Scientist: The target is Endonuclease I: MKVRYRSKFEENIVNEIKKKKIKYKYEEYEIDYTQPAIDRTYLPDLYFPKTNIFVELKGRLTIEDRKKHLWIQDQTDFDIRFCFMNANNKIRKGSKTKYSDWCEANNFIWCDKNIPLDWMKQ

The starting minibinder is: MLSPEEYMARLFDEREIASILRAFRKAMRNARSDEDRDDAVFEALDEIRTAIFVNAREIAEEEAQ

The predicted pose of the binder on its target:
């Protein structure tokens, strides 16, 4: 019968409670709550006025990046595209999923290394 | 033409999904905050959905031949 306390302080407190024969629960009672929504702003790396295209320049496509761009895509109609340093990079070590695969699965337009001229002017 | 069972097996590649879920288990073991746990859930779901998309794209390309 082993309980691993997070600290010696917690262990001492719980031992005193036990000594007094007081009914208690330790890390067994979960309480749900809702964290409020937070408004954010996003500043794309580049904007091309002639085409009205925004371009995000990425060396890495992180979890935070993927969450953010999915939210922006769901909430806005801006044409935001990716330019990757290497679009063949994987979204996670050991994954088969490339940055380009993720973009295509989510209807993002992307390029590898160089921004196409037709994104910059028409 | 693939049967529904063949479509399911191709789309839901158990080896890929198992690999993703193992990464999820590791991320949950290493999580130090609610944010870390939320990120682990997001990444697992995002990767599974993308893997299914890639598999569907492969099937569609084969059927177009």
């Amino acid at each position: 019968m082993k309980v691993r306390y997070r600290s010696k302080f917690e262990e001492n407190i719980v031992n005193e409670i036990k000594k007094k024969k007081i009914k208690y629960k330790y890390e067994e009672y979960e309480i749900d709550y809702t964290q409020p929504a937070i408004d954010r702003t996003y500043l794309p790396d580049l904007y091309f006025p002639k085409t009205n295209i925004f371009v995000e320049l990425k060396g890495r496509l992180t979890i935070e990046d993927r969450k953010k761009h999915l939210w922006i895509q769901d909430q806005t109609d801006f044409d935001i595209r990716f330019c990757f340093m290497n679009a063949n990079n994987k979204i996670r070590k050991g994954s088969k999923t490339k940055y380009s695969d993720w973009c295509e699965a989510n209807n993002f337009i992307w390029c590898d290394k160089n921004i196409p001229l037709d994104w910059m002017k028409q | 033409m693939l049967s529904p069972e063949e479509y399911m097996a191709r789309l839901f590649d158990e080896r890929e999904i198992a690999s993703i879920l193992r990464a999820f288990r590791k991320a949950m073991r290493n999580a130090r905050s609610d944010e870390d746990r939320d990120d682990a859930v997001f990444e697992a779901l995002d990767e599974i959905r993308t893997a299914i998309f890639v598999n569907a794209r492969e099937i569609a390309e084969e059927e177009a031949q």

All structures and binding effects here are computed, not measured.

In the first round, what does Glu43→Leu/Asp46→Ser/Phe53→Arg do to the binder?

Colleague: Computed binding goes down sharply. All three positions lie on binder helix 3. Originally, Glu43 touches target Ile63, Glu43 and Asp46 form salt bridges with target Arg66, Asp46 hydrogen-bonds to target Trp102, and Phe53 rests against target Glu104 and Ala105. The variant cannot be placed reliably, though removing both acids beside Arg66 is a plausible cost. The starting design remains the parent sequence, the best so far and the basis for further mutations.

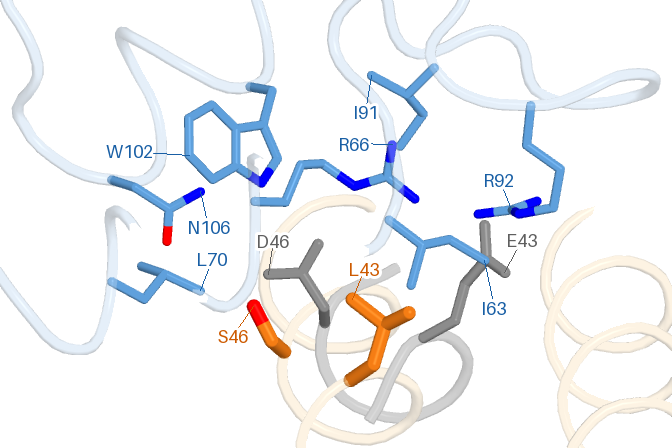
Glu43→Leu/Asp46→Ser is shown with old side chains in gray, new ones in orange and target residues, including Ile63, Arg66 and Trp102, in blue. The close-ups each come from a single predicted structure, whose polar contacts are dashed; only those that persist from model to model count as bonds in the text.

Scientist: What about Ser19→Lys/Asp39→Ser/Asp46→Glu?

Colleague: Predicted binding is reduced. Binder position 19, on helix 2, has no lasting contact either way. Ser39 hydrogen-bonds to target Lys67, where Asp39 forms a salt bridge and also touches target Ile63. Glu46 keeps its bonds to target Arg66 and Trp102 and adds packing, while binder Glu47 and Arg49 gain contacts with target Arg92 and the Ala105 backbone, respectively. The losses at 39 may outweigh these gains.

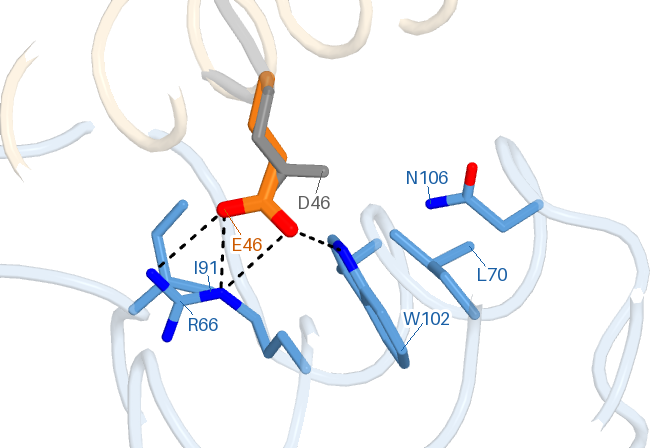
Asp46→Glu is shown near target Arg66, Trp102 and Asn106.

Scientist: And Asp39→Tyr/Asp46→Val/Phe53→Gly?

Colleague: That scores below the parent sequence, and its new contacts are uncertain. It removes the acids that pair with target Lys67 and Arg66, along with the ring at binder position 53. Glycine also tends to loosen a helix, so any of the three could contribute.

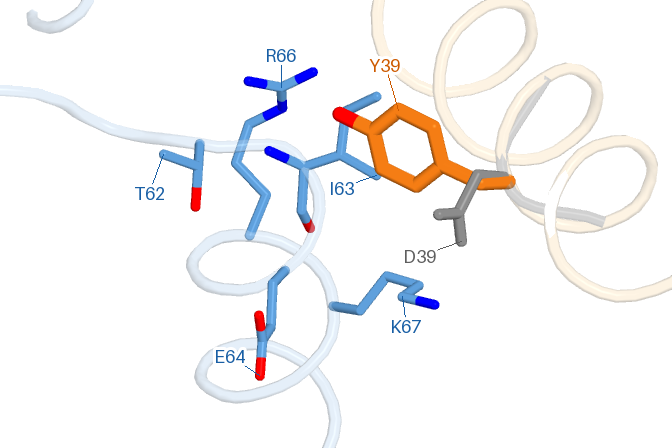
Asp39→Tyr is overlaid on the earlier design's pose beside target Ile63, Arg66 and Lys67.

Scientist: How does Phe42→Gln/Phe53→Tyr fare?

Colleague: It is computed to be unfavorable. Binder Phe42, on helix 3, lies against target Ile63, Arg66, Lys67 and Leu70. Those aliphatic side chains and the carbon stems of arginine and lysine suit a nonpolar ring, and polar glutamine probably covers them less well. No dependable arrangement emerges for the variant, however.

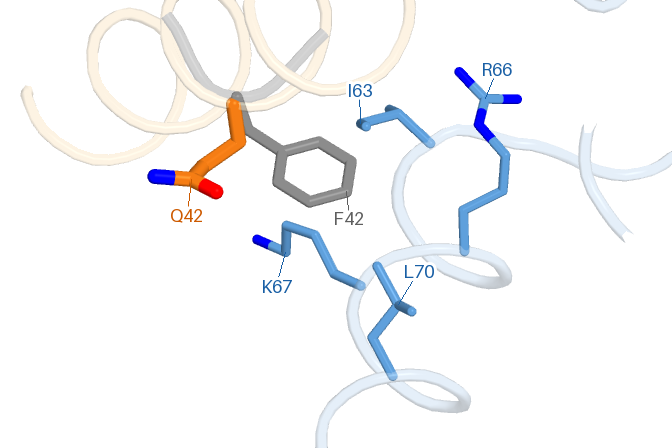
Phe42→Gln is shown among target Ile63, Arg66, Lys67 and Leu70.

Scientist: What happens with Phe42→Tyr/Phe53→His?

Colleague: Computed binding goes down, and the binder's position on the target is unresolved. Both replacements are aromatic but more polar than phenylalanine, which suggests that a ring alone is insufficient in at least one of these positions.

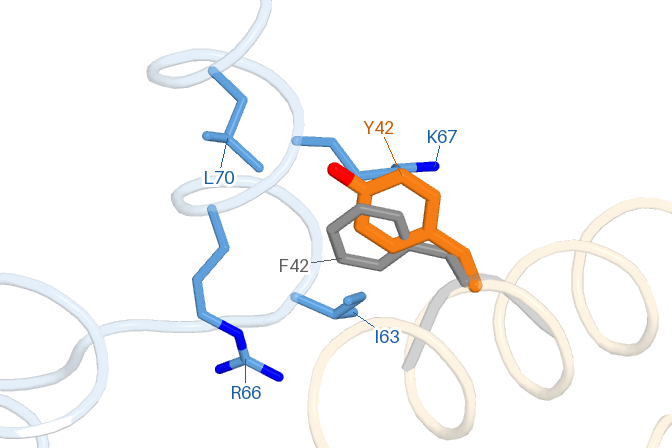
Phe42→Tyr is shown with target Ile63, Arg66, Lys67 and Leu70.

Scientist: What does Asp46→Trp/Glu47→Asp give?

Colleague: The pair is predicted to be very damaging. In the parent sequence, binder Glu47 reaches from helix 3 to a target loop, touching Ile91, pairing with Arg92 and hydrogen-bonding to Ser95. Aspartate keeps the charge but may fall short, while tryptophan puts a bulky neutral ring in place of an acid paired with target Arg66. Without a reliable model of the complex, both explanations are inferences.

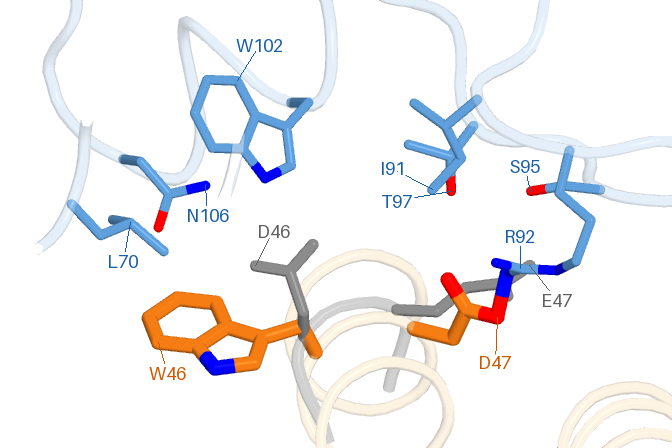
Asp46→Trp/Glu47→Asp is shown near target Ile91, Arg92, Ser95 and Trp102.

Scientist: How about Arg25→Glu/Glu43→Ala?

Colleague: Predicted binding is improved. Binder Ala43 gives up the salt bridge to target Arg66 but still touches target Ile63, so that bridge appears dispensable while binder Asp46 supplies its own. Alanine is small and favors helices, which may help. Position 25, on binder helix 2, makes no persistent contact before or after, although its charge reversal could suit this lysine- and arginine-rich site from a distance. Their contributions cannot be separated, and both enter the parent sequence.

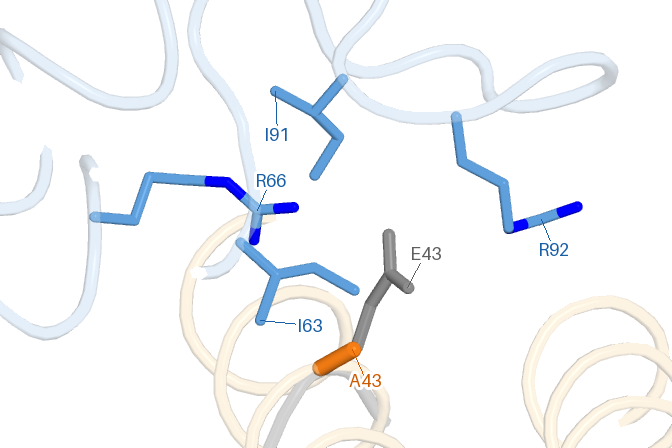
Glu43→Ala is shown beside target Ile63, Arg66, Ile91 and Arg92.

Scientist: From that parent sequence, what does Ala23→Lys/Phe42→His do?

Colleague: It scores far below the parent, with no trustworthy placement. Ala23, on binder helix 2, sits against target Arg92, where lysine would bring like charges together. Histidine at 42 is probably also a poorer partner than phenylalanine for target Ile63 and Leu70.

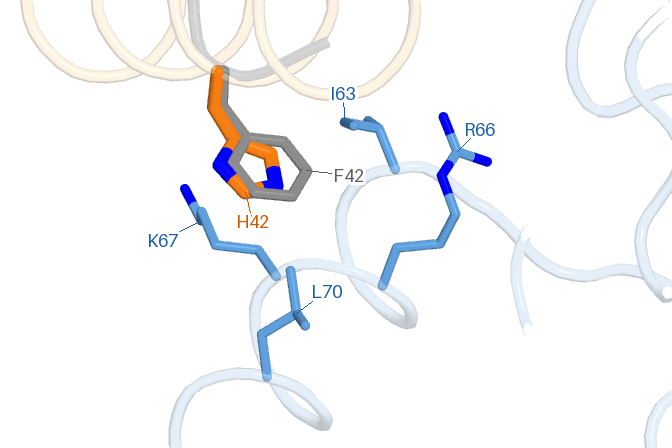
Phe42→His is shown among target Ile63, Arg66, Lys67 and Leu70.

Scientist: And the round with Ser19→Asp/Ala51→Leu?

Colleague: Computed binding goes up. Binder Ser19 only grazes target Arg92, whereas Asp19 forms a salt bridge with it. On helix 3, Leu51 reaches target Lys96, which alanine does not. Binder Asn55 and Glu58 also gain a hydrogen bond and a salt bridge, respectively, to Lys96, and Glu47 adds packing against Arg92, though binder Thr50 loses target Ala105. Fuller engagement of the target loop is the likely benefit, and both mutations are carried forward.

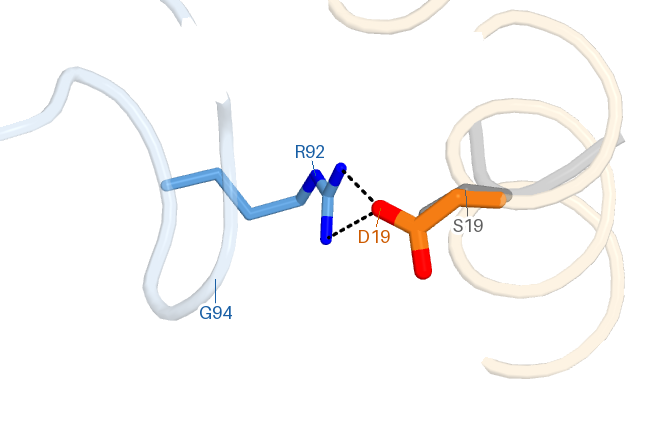
Ser19→Asp is shown near target Arg92 and Gly94.

Scientist: What comes of Ala43→Ile/Glu58→Tyr?

Colleague: Predicted binding is greatly reduced. Tyrosine cannot reproduce binder Glu58's salt bridge with target Lys96, and branched isoleucine may crowd the spot where Ala43 meets target Ile63. The variant's geometry is too uncertain to distinguish these possibilities.

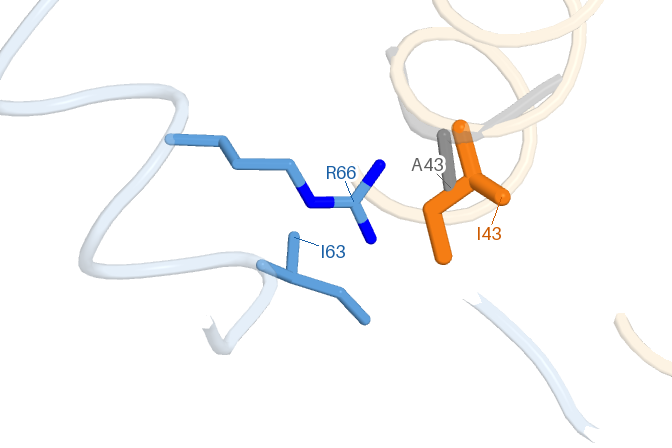
Ala43→Ile is shown beside target Ile63 and Arg66.

Scientist: How does Ala43→Val/Phe53→Tyr compare?

Colleague: It is computed to be strongly unfavorable. Val43 still touches target Ile63, and Tyr53 still lies against target Glu104 and Ala105. Elsewhere, binder Thr50 regains Ala105, but binder Asp39 loses Ile63 and Glu47 loses its hydrogen bond to target Ser95. The helix may sit slightly differently, but these changes do not readily explain so large a drop.

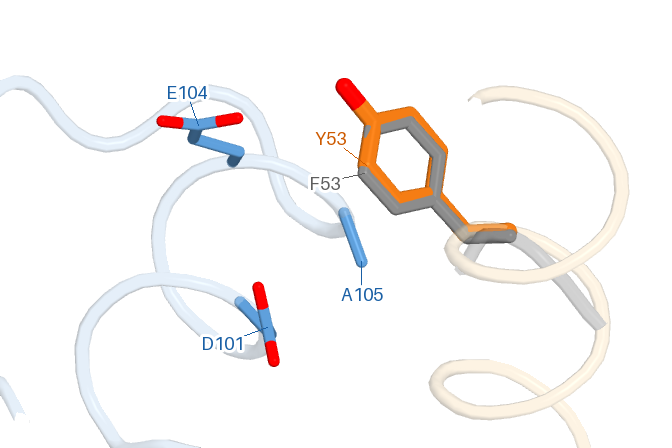
Phe53→Tyr is shown with target Asp101, Glu104 and Ala105.

Scientist: What about Asp13→Asn/Glu16→Asn/Ile52→Ala?

Colleague: This scores above the parent sequence and replaces it. Binder positions 13, in a loop, and 52, on helix 3, have no stable target contact in either version. Glu16, on helix 2, lies against target Lys96 and forms a salt bridge with it, while Asn16 merely brushes it. The contacts do not explain the gain.

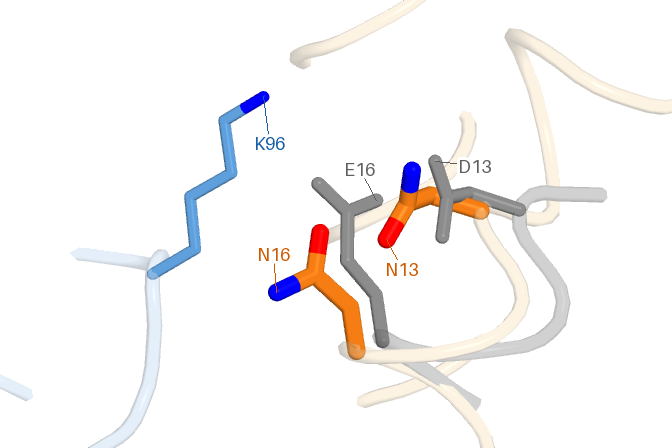
Asp13→Asn/Glu16→Asn is shown with target Lys96.

Scientist: What is the effect of Ile17→Leu/Phe24→Tyr/Asn30→Glu?

Colleague: Computed binding goes down. None of these binder helix 2 positions consistently touches the target, before or after. Binder Asn16 settles against target Lys96, while binder Thr50 loses the contact it has with target Trp102 in the parent sequence. The effect may be indirect, through the packing of the binder's own helices.

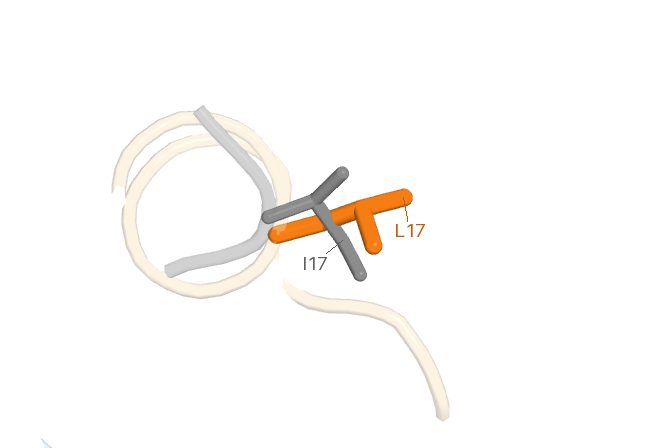
Ile17→Leu is shown with no target residue close enough to draw.

Scientist: And Asp39→Pro/Phe42→Val/Arg49→Gln?

Colleague: That round is predicted to be severely damaging, and no clear binding mode emerges. Proline removes the charge facing target Lys67 and may distort helix 3. Valine offers less surface than phenylalanine to target Ile63 and Leu70, and glutamine may not preserve binder Arg49's hydrogen bond to target Asn106.

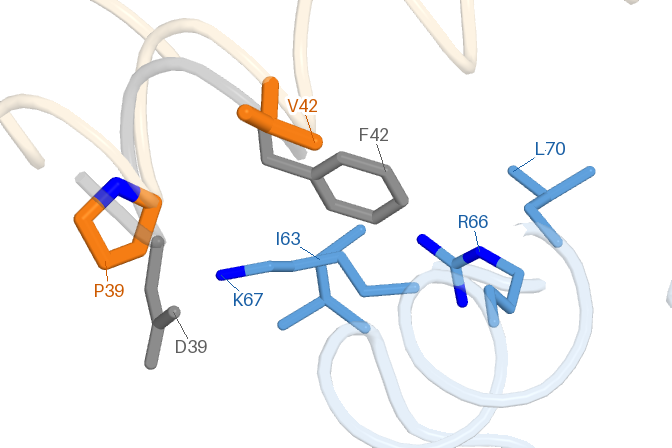
Asp39→Pro/Phe42→Val is shown near target Ile63, Arg66, Lys67 and Leu70.

Scientist: How does Asp19→Asn/Asp39→Glu/Phe42→Tyr fare?

Colleague: Predicted binding is much reduced. Binder Glu39 preserves the contacts with target Ile63 and Lys67, but Asn19 trades the salt bridge with target Arg92 for a hydrogen bond. Tyr42 keeps target Ile63 and Lys67 while losing Arg66 and Leu70, perhaps because its hydroxyl displaces the ring. Either loss could matter, conservative as these mutations look.

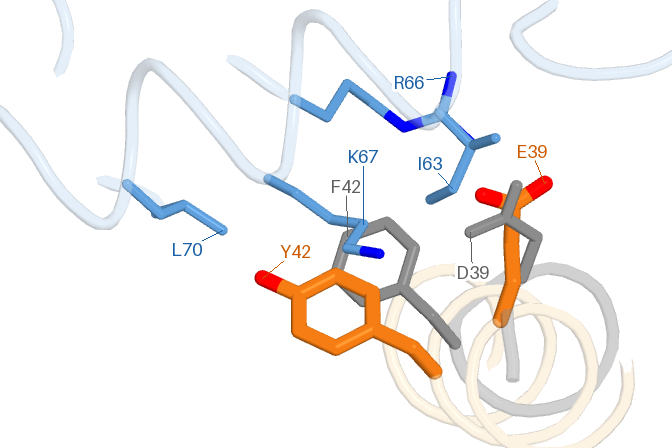
Asp39→Glu/Phe42→Tyr is shown among target Ile63, Arg66, Lys67 and Leu70.

Scientist: What does Glu47→Ser/Phe53→Val do?

Colleague: Computed binding goes down steeply, leaving the new contacts undetermined. Serine lacks the charge and reach that binder Glu47 brings to target Ile91, Arg92 and Ser95. Valine probably covers target Glu104 and Ala105 less well than phenylalanine, and it is less suited to a helix.

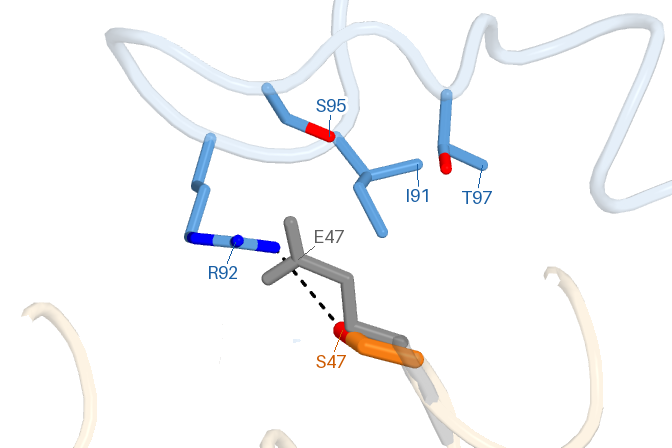
Glu47→Ser is shown beside target Ile91, Arg92, Ser95 and Thr97.

Scientist: Which design is best overall?

Colleague: The one carrying Asp13→Asn/Glu16→Asn/Ser19→Asp/Arg25→Glu/Glu43→Ala/Ala51→Leu/Ile52→Ala. Its computed binding is far above that of the starting design, and its interface is predicted with confidence.

Its sequence is: MLSPEEYMARLFNERNIADILRAFEKAMRNARSDEDRDDAVFAALDEIRTLAFVNAREIAEEEAQ

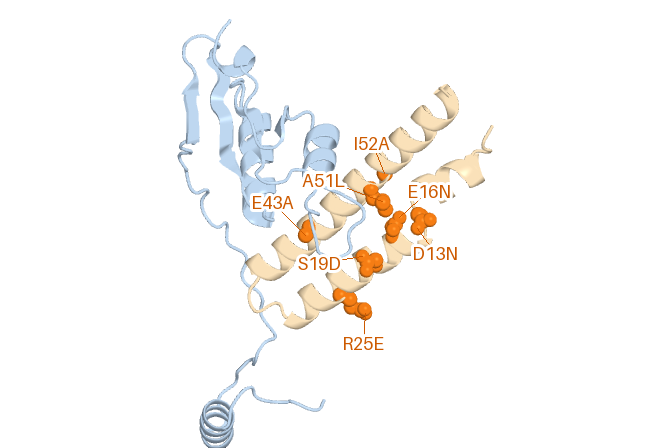
The final complex is shown with the target in pale blue, the binder in pale orange and side chains that differ from the start as orange spheres.

Scientist: So what does this target want from a binder?

Colleague: The predictions favor an interface carried by binder helix 3, with nonpolar rings set among charged side chains. Phe42 covers the target patch of Ile63, Arg66, Lys67 and Leu70, and Phe53 rests on target Glu104 and Ala105. Acids meet the target's basic residues: binder Asp39 pairs with Lys67, Asp46 with Arg66, Glu47 and helix 2's Asp19 with Arg92, and Glu58 with Lys96. Binder Arg57 answers target Asp101 and Glu104, with Thr50 and Val54 packing nearby, and Arg49 hydrogen-bonds to target Asn106. The favored binder also has leucine at 51 against target Lys96, and small alanines at 23 and 43.

The predictions argue against polar or smaller replacements for either phenylalanine, larger hydrophobic residues at binder position 43, lysine near target Arg92, and removing or resizing the acids at binder positions 39, 46 and 47. Because every round combines mutations, these preferences are inferred from patterns, and none is established for one residue alone.